Side-chain recognition of an ArnR1-like winged helix domain

The starting design is a 68-residue minibinder that lays its first two helices against an ArnR1-like winged helix-turn-helix protein from an unclassified member of the Desulfurococcaceae. Structures and outcomes alike are computed rather than measured, with each effect read from the score of a predicted interface.

Target: MEAQRGLVSIHDEMLEAVKKIYRFARILRVLEKRPLYTRELLNIMSSWGETFELLKEMNELELIERYRSRCGESINRICVYNRITSKGKEFLSLIDRLLEIIHKDS

Starting design: MIDALKKLLKLVKRSPDRSMARRIVAILKEMIRLLMSRGSAQARDHAFAADNGARADDAAFADDFDDN

Backbone model:
Amino acid sequence: MEAQRGLVSIHDEMLEAVKKIYRFARILRVLEKRPLYTRELLNIMSSWGETFELLKEMNELELIERYRSRCGESINRICVYNRITSKGKEFLSLIDRLLEIIHKDS
Amino acid sequence: MIDALKKLLKLVKRSPDRSMARRIVAILKEMIRLLMSRGSAQARDHAFAADNGARADDAAFADDFDDN
Repeated sequence: MEAQRGLVSIHDEMLEAVKKIYRFARILRVLEKRPLYTRELLNIMSSWGETFELLKEMNELELIERYRSRCGESINRICVYNRITSKGKEFLSLIDRLLEIIHKDS
Repeated sequence: MIDALKKLLKLVKRSPDRSMARRIVAILKEMIRLLMSRGSAQARDHAFAADNGARADDAAFADDFDDN
């Protein structure tokens, strides 16, 4: 066991985990207002590729529901919408409590 | 996400601030428990699987072209 394995590696693991929590929280907060189709979400988020991967994971974790529905003015335009679930709302509430503790202490 | 929370849990358990660590550990455990639970309230419906099975290709990628 390398207890002296480099603080950078441990720091990177912490940052990576916290970054993911923040990104989950941001997506869930936006969807808490109303369902959005994916393009609307990507326009709000700055990284479309990472956001798409996050949406897939959040759907697998049942934090959001994704479904096809008409969007825009064209009857034939179909978009994939994302809607927060009850589980997603509970998870967001837990994130908020976590971040509140972390921010108060730093 | 579950892996990220487990990593944070291990790191926080080593924190010298025991009061804050205990509070954070409790929240992280609840987050992990929530993520690992099956959403029985919604799972009866297979709407997303049908969406994918209806050949809903990666339309989200096709809709989003932004990078230069």

On binder helix 1, A4, L5, L8 and L11 cover a nonpolar stretch of the target that includes M14, A17 and I21. On helix 2, I24, I27, M31, L34 and L35 run along the target's F91, L94, L98 and I101. Each design is compared with the template, the best sequence up to that point.

A4W with A54V gives a predicted gain and becomes the template. Alanine 4 reaches only target A17, whereas tryptophan also covers K20, I21 and F24, taking over from binder M1, and hydrogen-bonds to target E57. A broad ring with an NH donor suits this nonpolar patch with an acidic edge. Position 54 has no lasting contact, so tryptophan is the likelier cause.

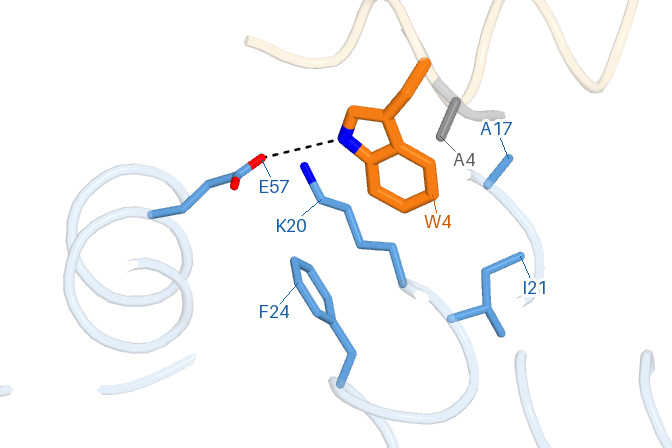
A4W beside target A17, K20, I21, F24 and E57, with the old side chain gray, the new one orange and target residues blue. Dashes in these pictures mark polar contacts in a single prediction; the description keeps to bonds found in a majority of the models.

The design with M20K, L34W, R38K and N52E scores far below the template. Lysine 20 gains a hydrogen bond to the backbone of target I102, and tryptophan 34 adds target L94 to leucine's partners, while positions 38 and 52 lose glancing contacts. However, binder M31 parts from target I95 and L98, perhaps because the bulky ring unseats helix 2.

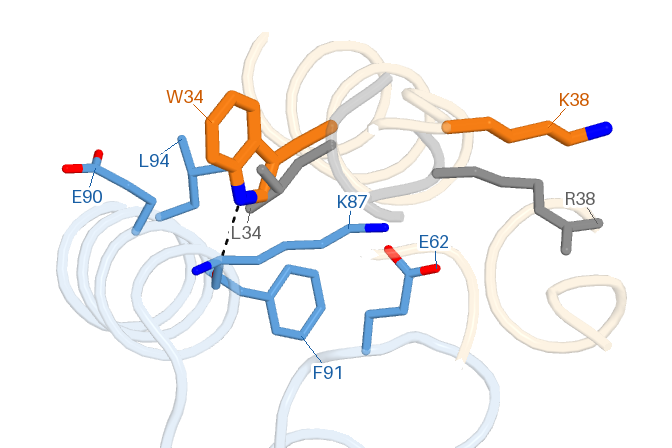
L34W and R38K with target E62, K87, E90, F91 and L94.

Combining S37D, G39M, F61E and F65Y brings a large predicted loss. No reliable pose emerges. In the template, loop residues S37 and G39 form backbone hydrogen bonds with target K87 and E62, and replacing a flexible glycine may distort that loop. Positions 61 and 65 have no steady partners to lose.

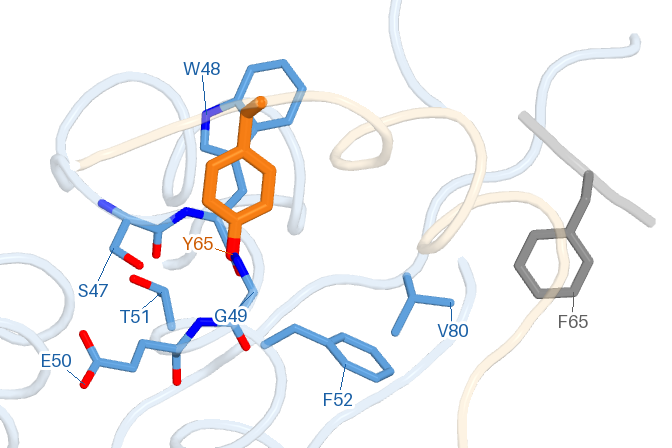
F65Y laid onto the template pose, near target W48, E50 and F52.

L8I, I24V and D58E together make a poorer predicted binder. Position 8 still meets target M14 and A17, position 24 still meets L98 and I101, and position 58 stays off the interface. These contacts do not explain the loss, though valine's shorter reach or the lower helix propensity of β-branched residues could contribute.

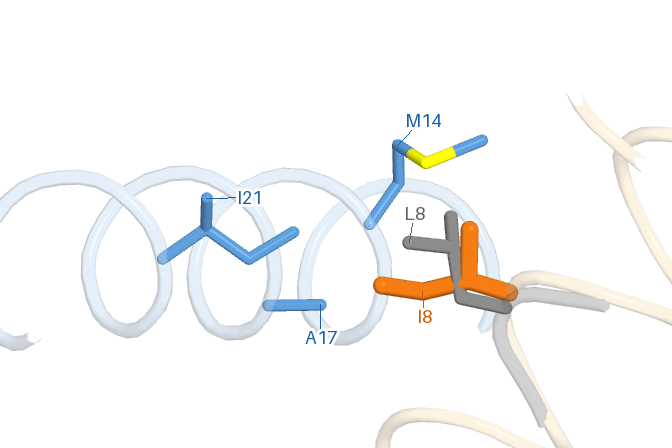
L8I with target M14, A17 and I21.

The pair M1F and M31V is far inferior by the score. Phenylalanine 1 moves onto target K20, I21 and F24, and binder W4 loses the latter two, which suggests two rings competing for one patch. On helix 2, valine keeps target F91 and L94 but lacks methionine's reach to I95 and L98. Either replacement could be responsible.

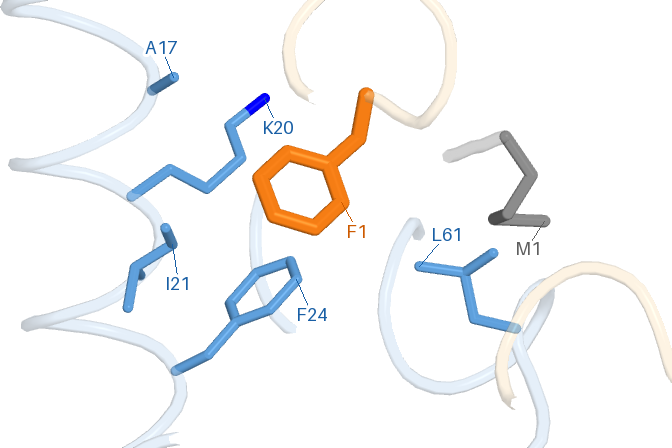
M1F with target A17, K20, I21, F24 and L61, the old binder laid onto the new pose.

F61A with D63S leaves the score about level, and the template stays. Both lie in binder helix 4. Position 61 has no steady partner, and the contact lost between binder D63 and target T38 appears dispensable.

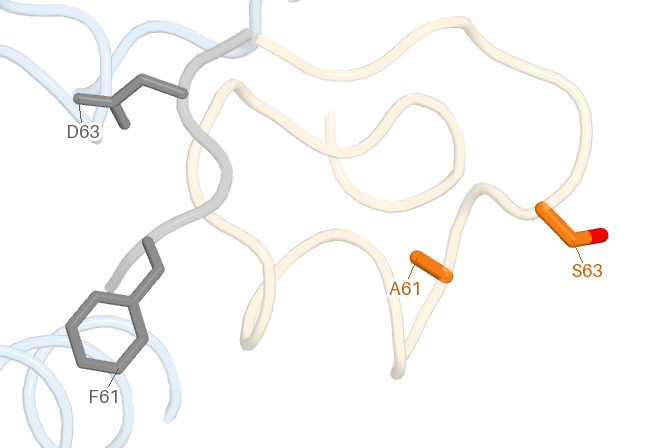
D63S and F61A, the old binder laid onto the new pose, with no target residue close enough to draw.

With L8D, F61Y and D67Y, the design is a much poorer predicted binder. Its placement is uncertain. Positions 61 and 67 have little or no contact in the template, but L8 lies against target M14 and A17, where desolvating a carboxylate would probably be costly.

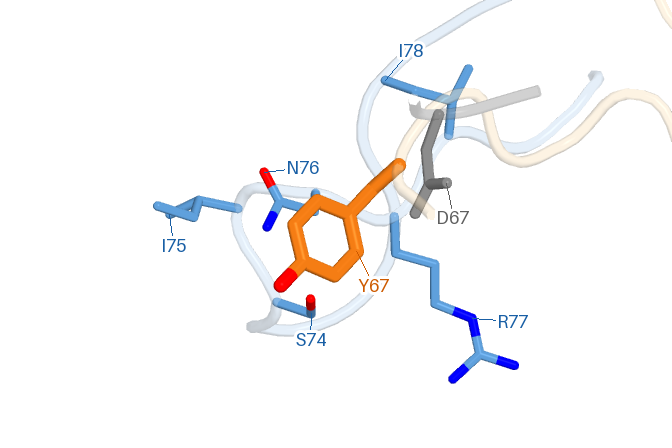
D67Y laid onto the template pose, near target I75, N76, R77 and I78.

L35Q, N52H and F65R produce a large predicted loss. Leucine 35 sits among target L61, L63 and F91; glutamine loses L63 and brings a polar amide into that hydrophobic cluster. Arginine 65 approaches the like charge of target R68, and histidine 52 has no steady partner. Both poorer packing and repulsion may contribute.

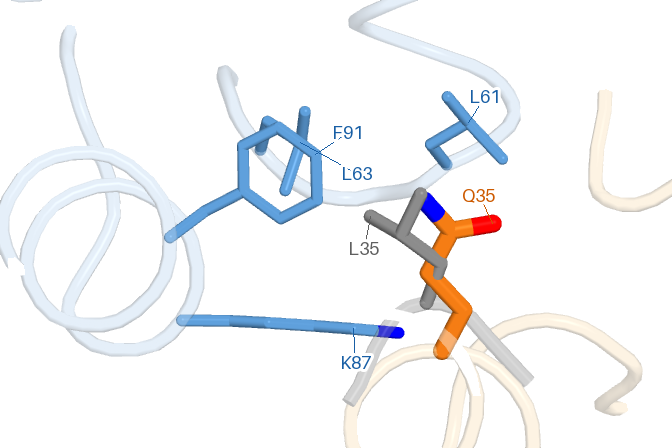
L35Q with target L61, L63, K87 and F91.

The design carrying L11A, M20R and A60L scores above the template and replaces it. Arginine 20, on helix 2, keeps methionine's contact with target I101 and adds a hydrogen bond to the backbone of K104, at a helix end where free carbonyls welcome a donor. Alanine 11 gives up target I10 but keeps M14, and leucine 60 makes no lasting contact. The new bond may help, although lysine made a similar one in a losing design.

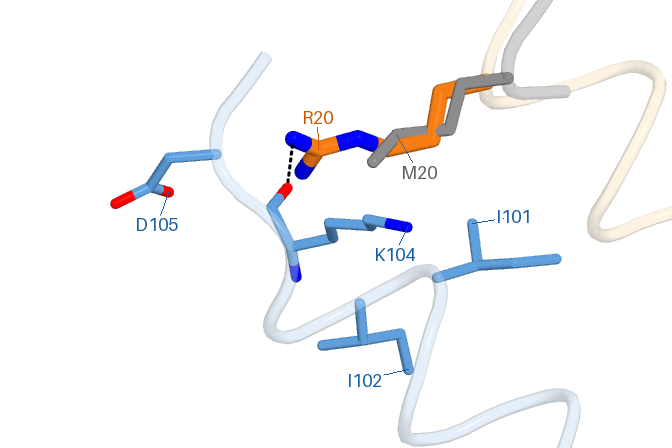
M20R with target I101, I102, K104 and D105.

R38K, D51M, D58Q and D63V make no appreciable difference to the score and are not kept. These loop, helix 3 and helix 4 positions at most graze the target, which may explain why shedding three negative charges matters so little.

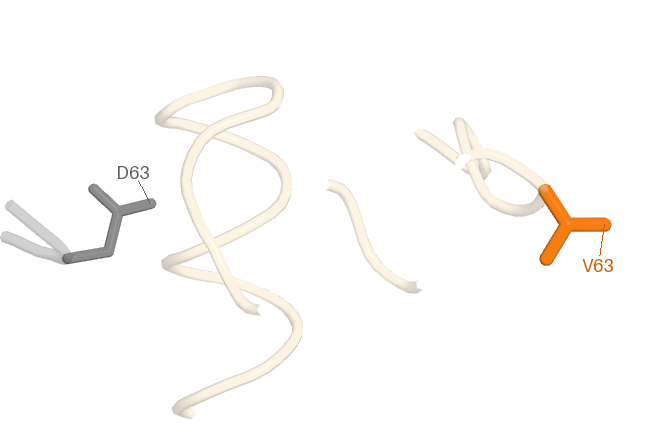
D63V, the old binder laid onto the new pose, with no target residue close enough to draw.

L35F with D51E is inferior by the score. Phenylalanine meets the same target L61, L63 and F91 as leucine, while position 51 loses a faint contact with target R68. The contacts offer no clear explanation, but a rigid ring may fit the cluster less well.

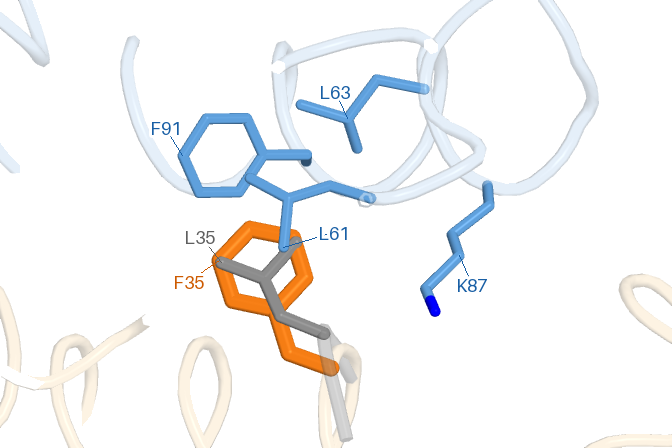
L35F with target L61, L63, K87 and F91.

M1T, L60F and F65Q score about even with the template, which is retained. Threonine 1 gives up methionine's packing on target E57, E60 and L61, glutamine 65 leaves target W48 and F52, and position 60 remains without a partner. Packing at the binder's two ends seems to count for little.

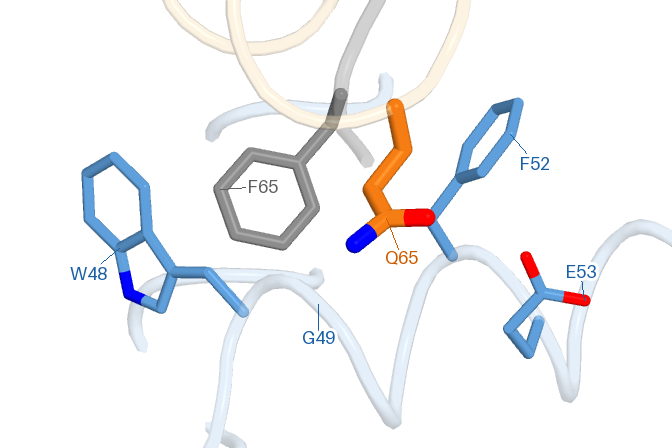
F65Q with target W48, G49, F52 and E53.

A large predicted loss follows L8R, L28V, D57A and D58H. Arginine 8 loses target M14, and the disturbance extends along helix 1: A11 also leaves M14, and W4 leaves target I21 and F24. Valine 28 loses a light touch on target L98, while positions 57 and 58 stay clear. A charge on the nonpolar face of helix 1 is again a plausible cause.

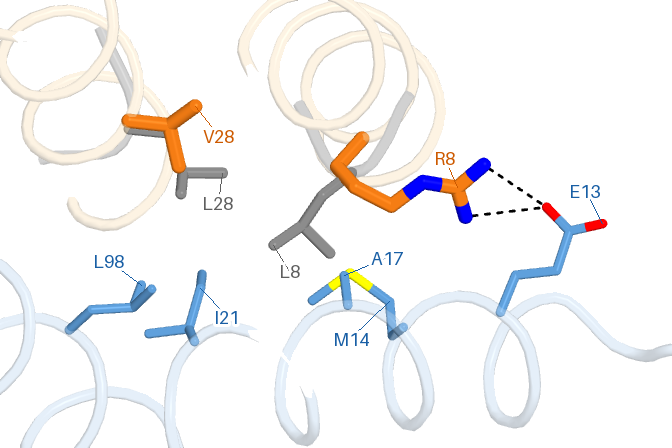
L8R and L28V with target E13, M14, A17, I21 and L98.

E30Y, F48L, D51V and D63N score far below the template. The model finds no dependable pose, so the cause is unresolved. In the template, E30 rests on target L94 and F48 on target R66, making them likelier suspects than the peripheral positions 51 and 63.

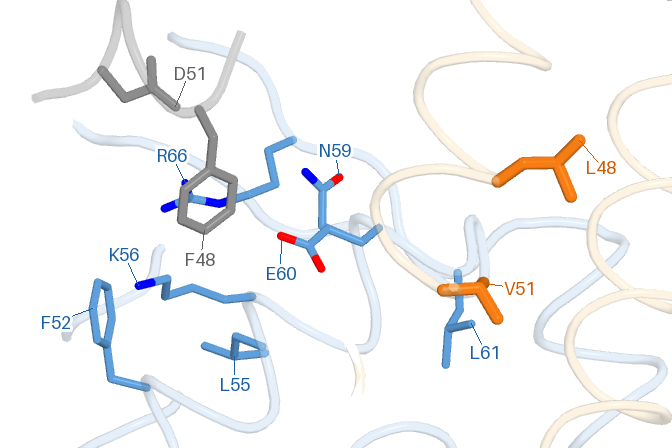
F48L and D51V laid onto the template pose, near target F52, K56, N59 and R66.

M1Q, I24M, L60A and F65I yield a better predicted binder, which becomes the template. Methionine 24 keeps target L98 and I101 and extends to I102, as a long, flexible, nonpolar chain can. Glutamine 1 and isoleucine 65 shed their predecessors' packing, and position 60 returns to alanine with no steady contact. Greater reach at position 24 is a reasonable explanation, consistent with the loss seen in the valine design, though neither replacement is isolated.

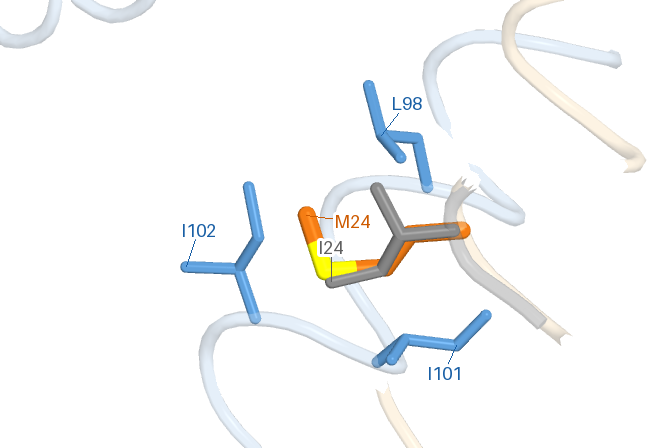
I24M with target L98, I101 and I102.

A60L with D63E leaves the score essentially unchanged and is not adopted. Leucine 60 brushes target F52 and glutamate 63 skims target R77, I78 and C79, contacts that seem too light to matter.

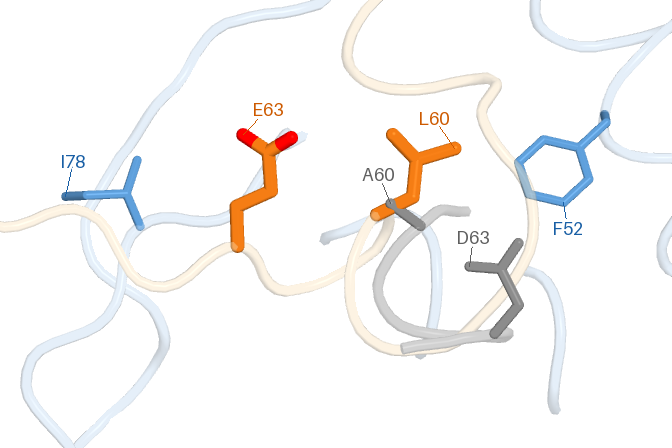
D63E and A60L near target F52 and I78, the old binder laid onto the new pose.

The best design overall carries M1Q, A4W, L11A, M20R, I24M, A54V and F65I. It scores far above the start, and its interface is predicted with confidence.

Final design: QIDWLKKLLKAVKRSPDRSRARRMVAILKEMIRLLMSRGSAQARDHAFAADNGVRADDAAFADDIDDN

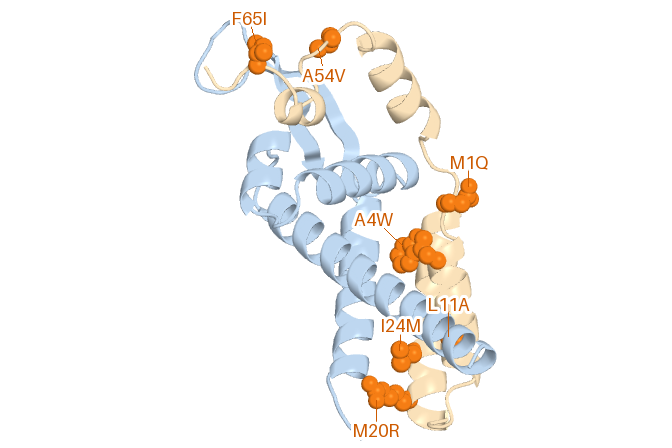
The final complex, with the target pale blue, the binder pale orange and side chains that differ from the start as orange spheres.

The predictions favor a binder that covers two nonpolar surfaces of this target, though all positional preferences are inferred from grouped replacements. On helix 1, they favor tryptophan at 4 against target A17, K20, I21 and F24, and leucine at 8. On helix 2, they favor methionine at 24 and 31 along the target surface from F91 to I102, with I27 between them, leucine at 34 and 35, and arginine at 20 to bond with the target backbone. The loop residues S37 and G39 are best preserved, as are E30 and F48, while helix 4 tolerates considerable variation. The features to avoid are charge at 8, shorter side chains at 24 and 31, a polar group at 35, and aromatic rings at 1, 34 or 35.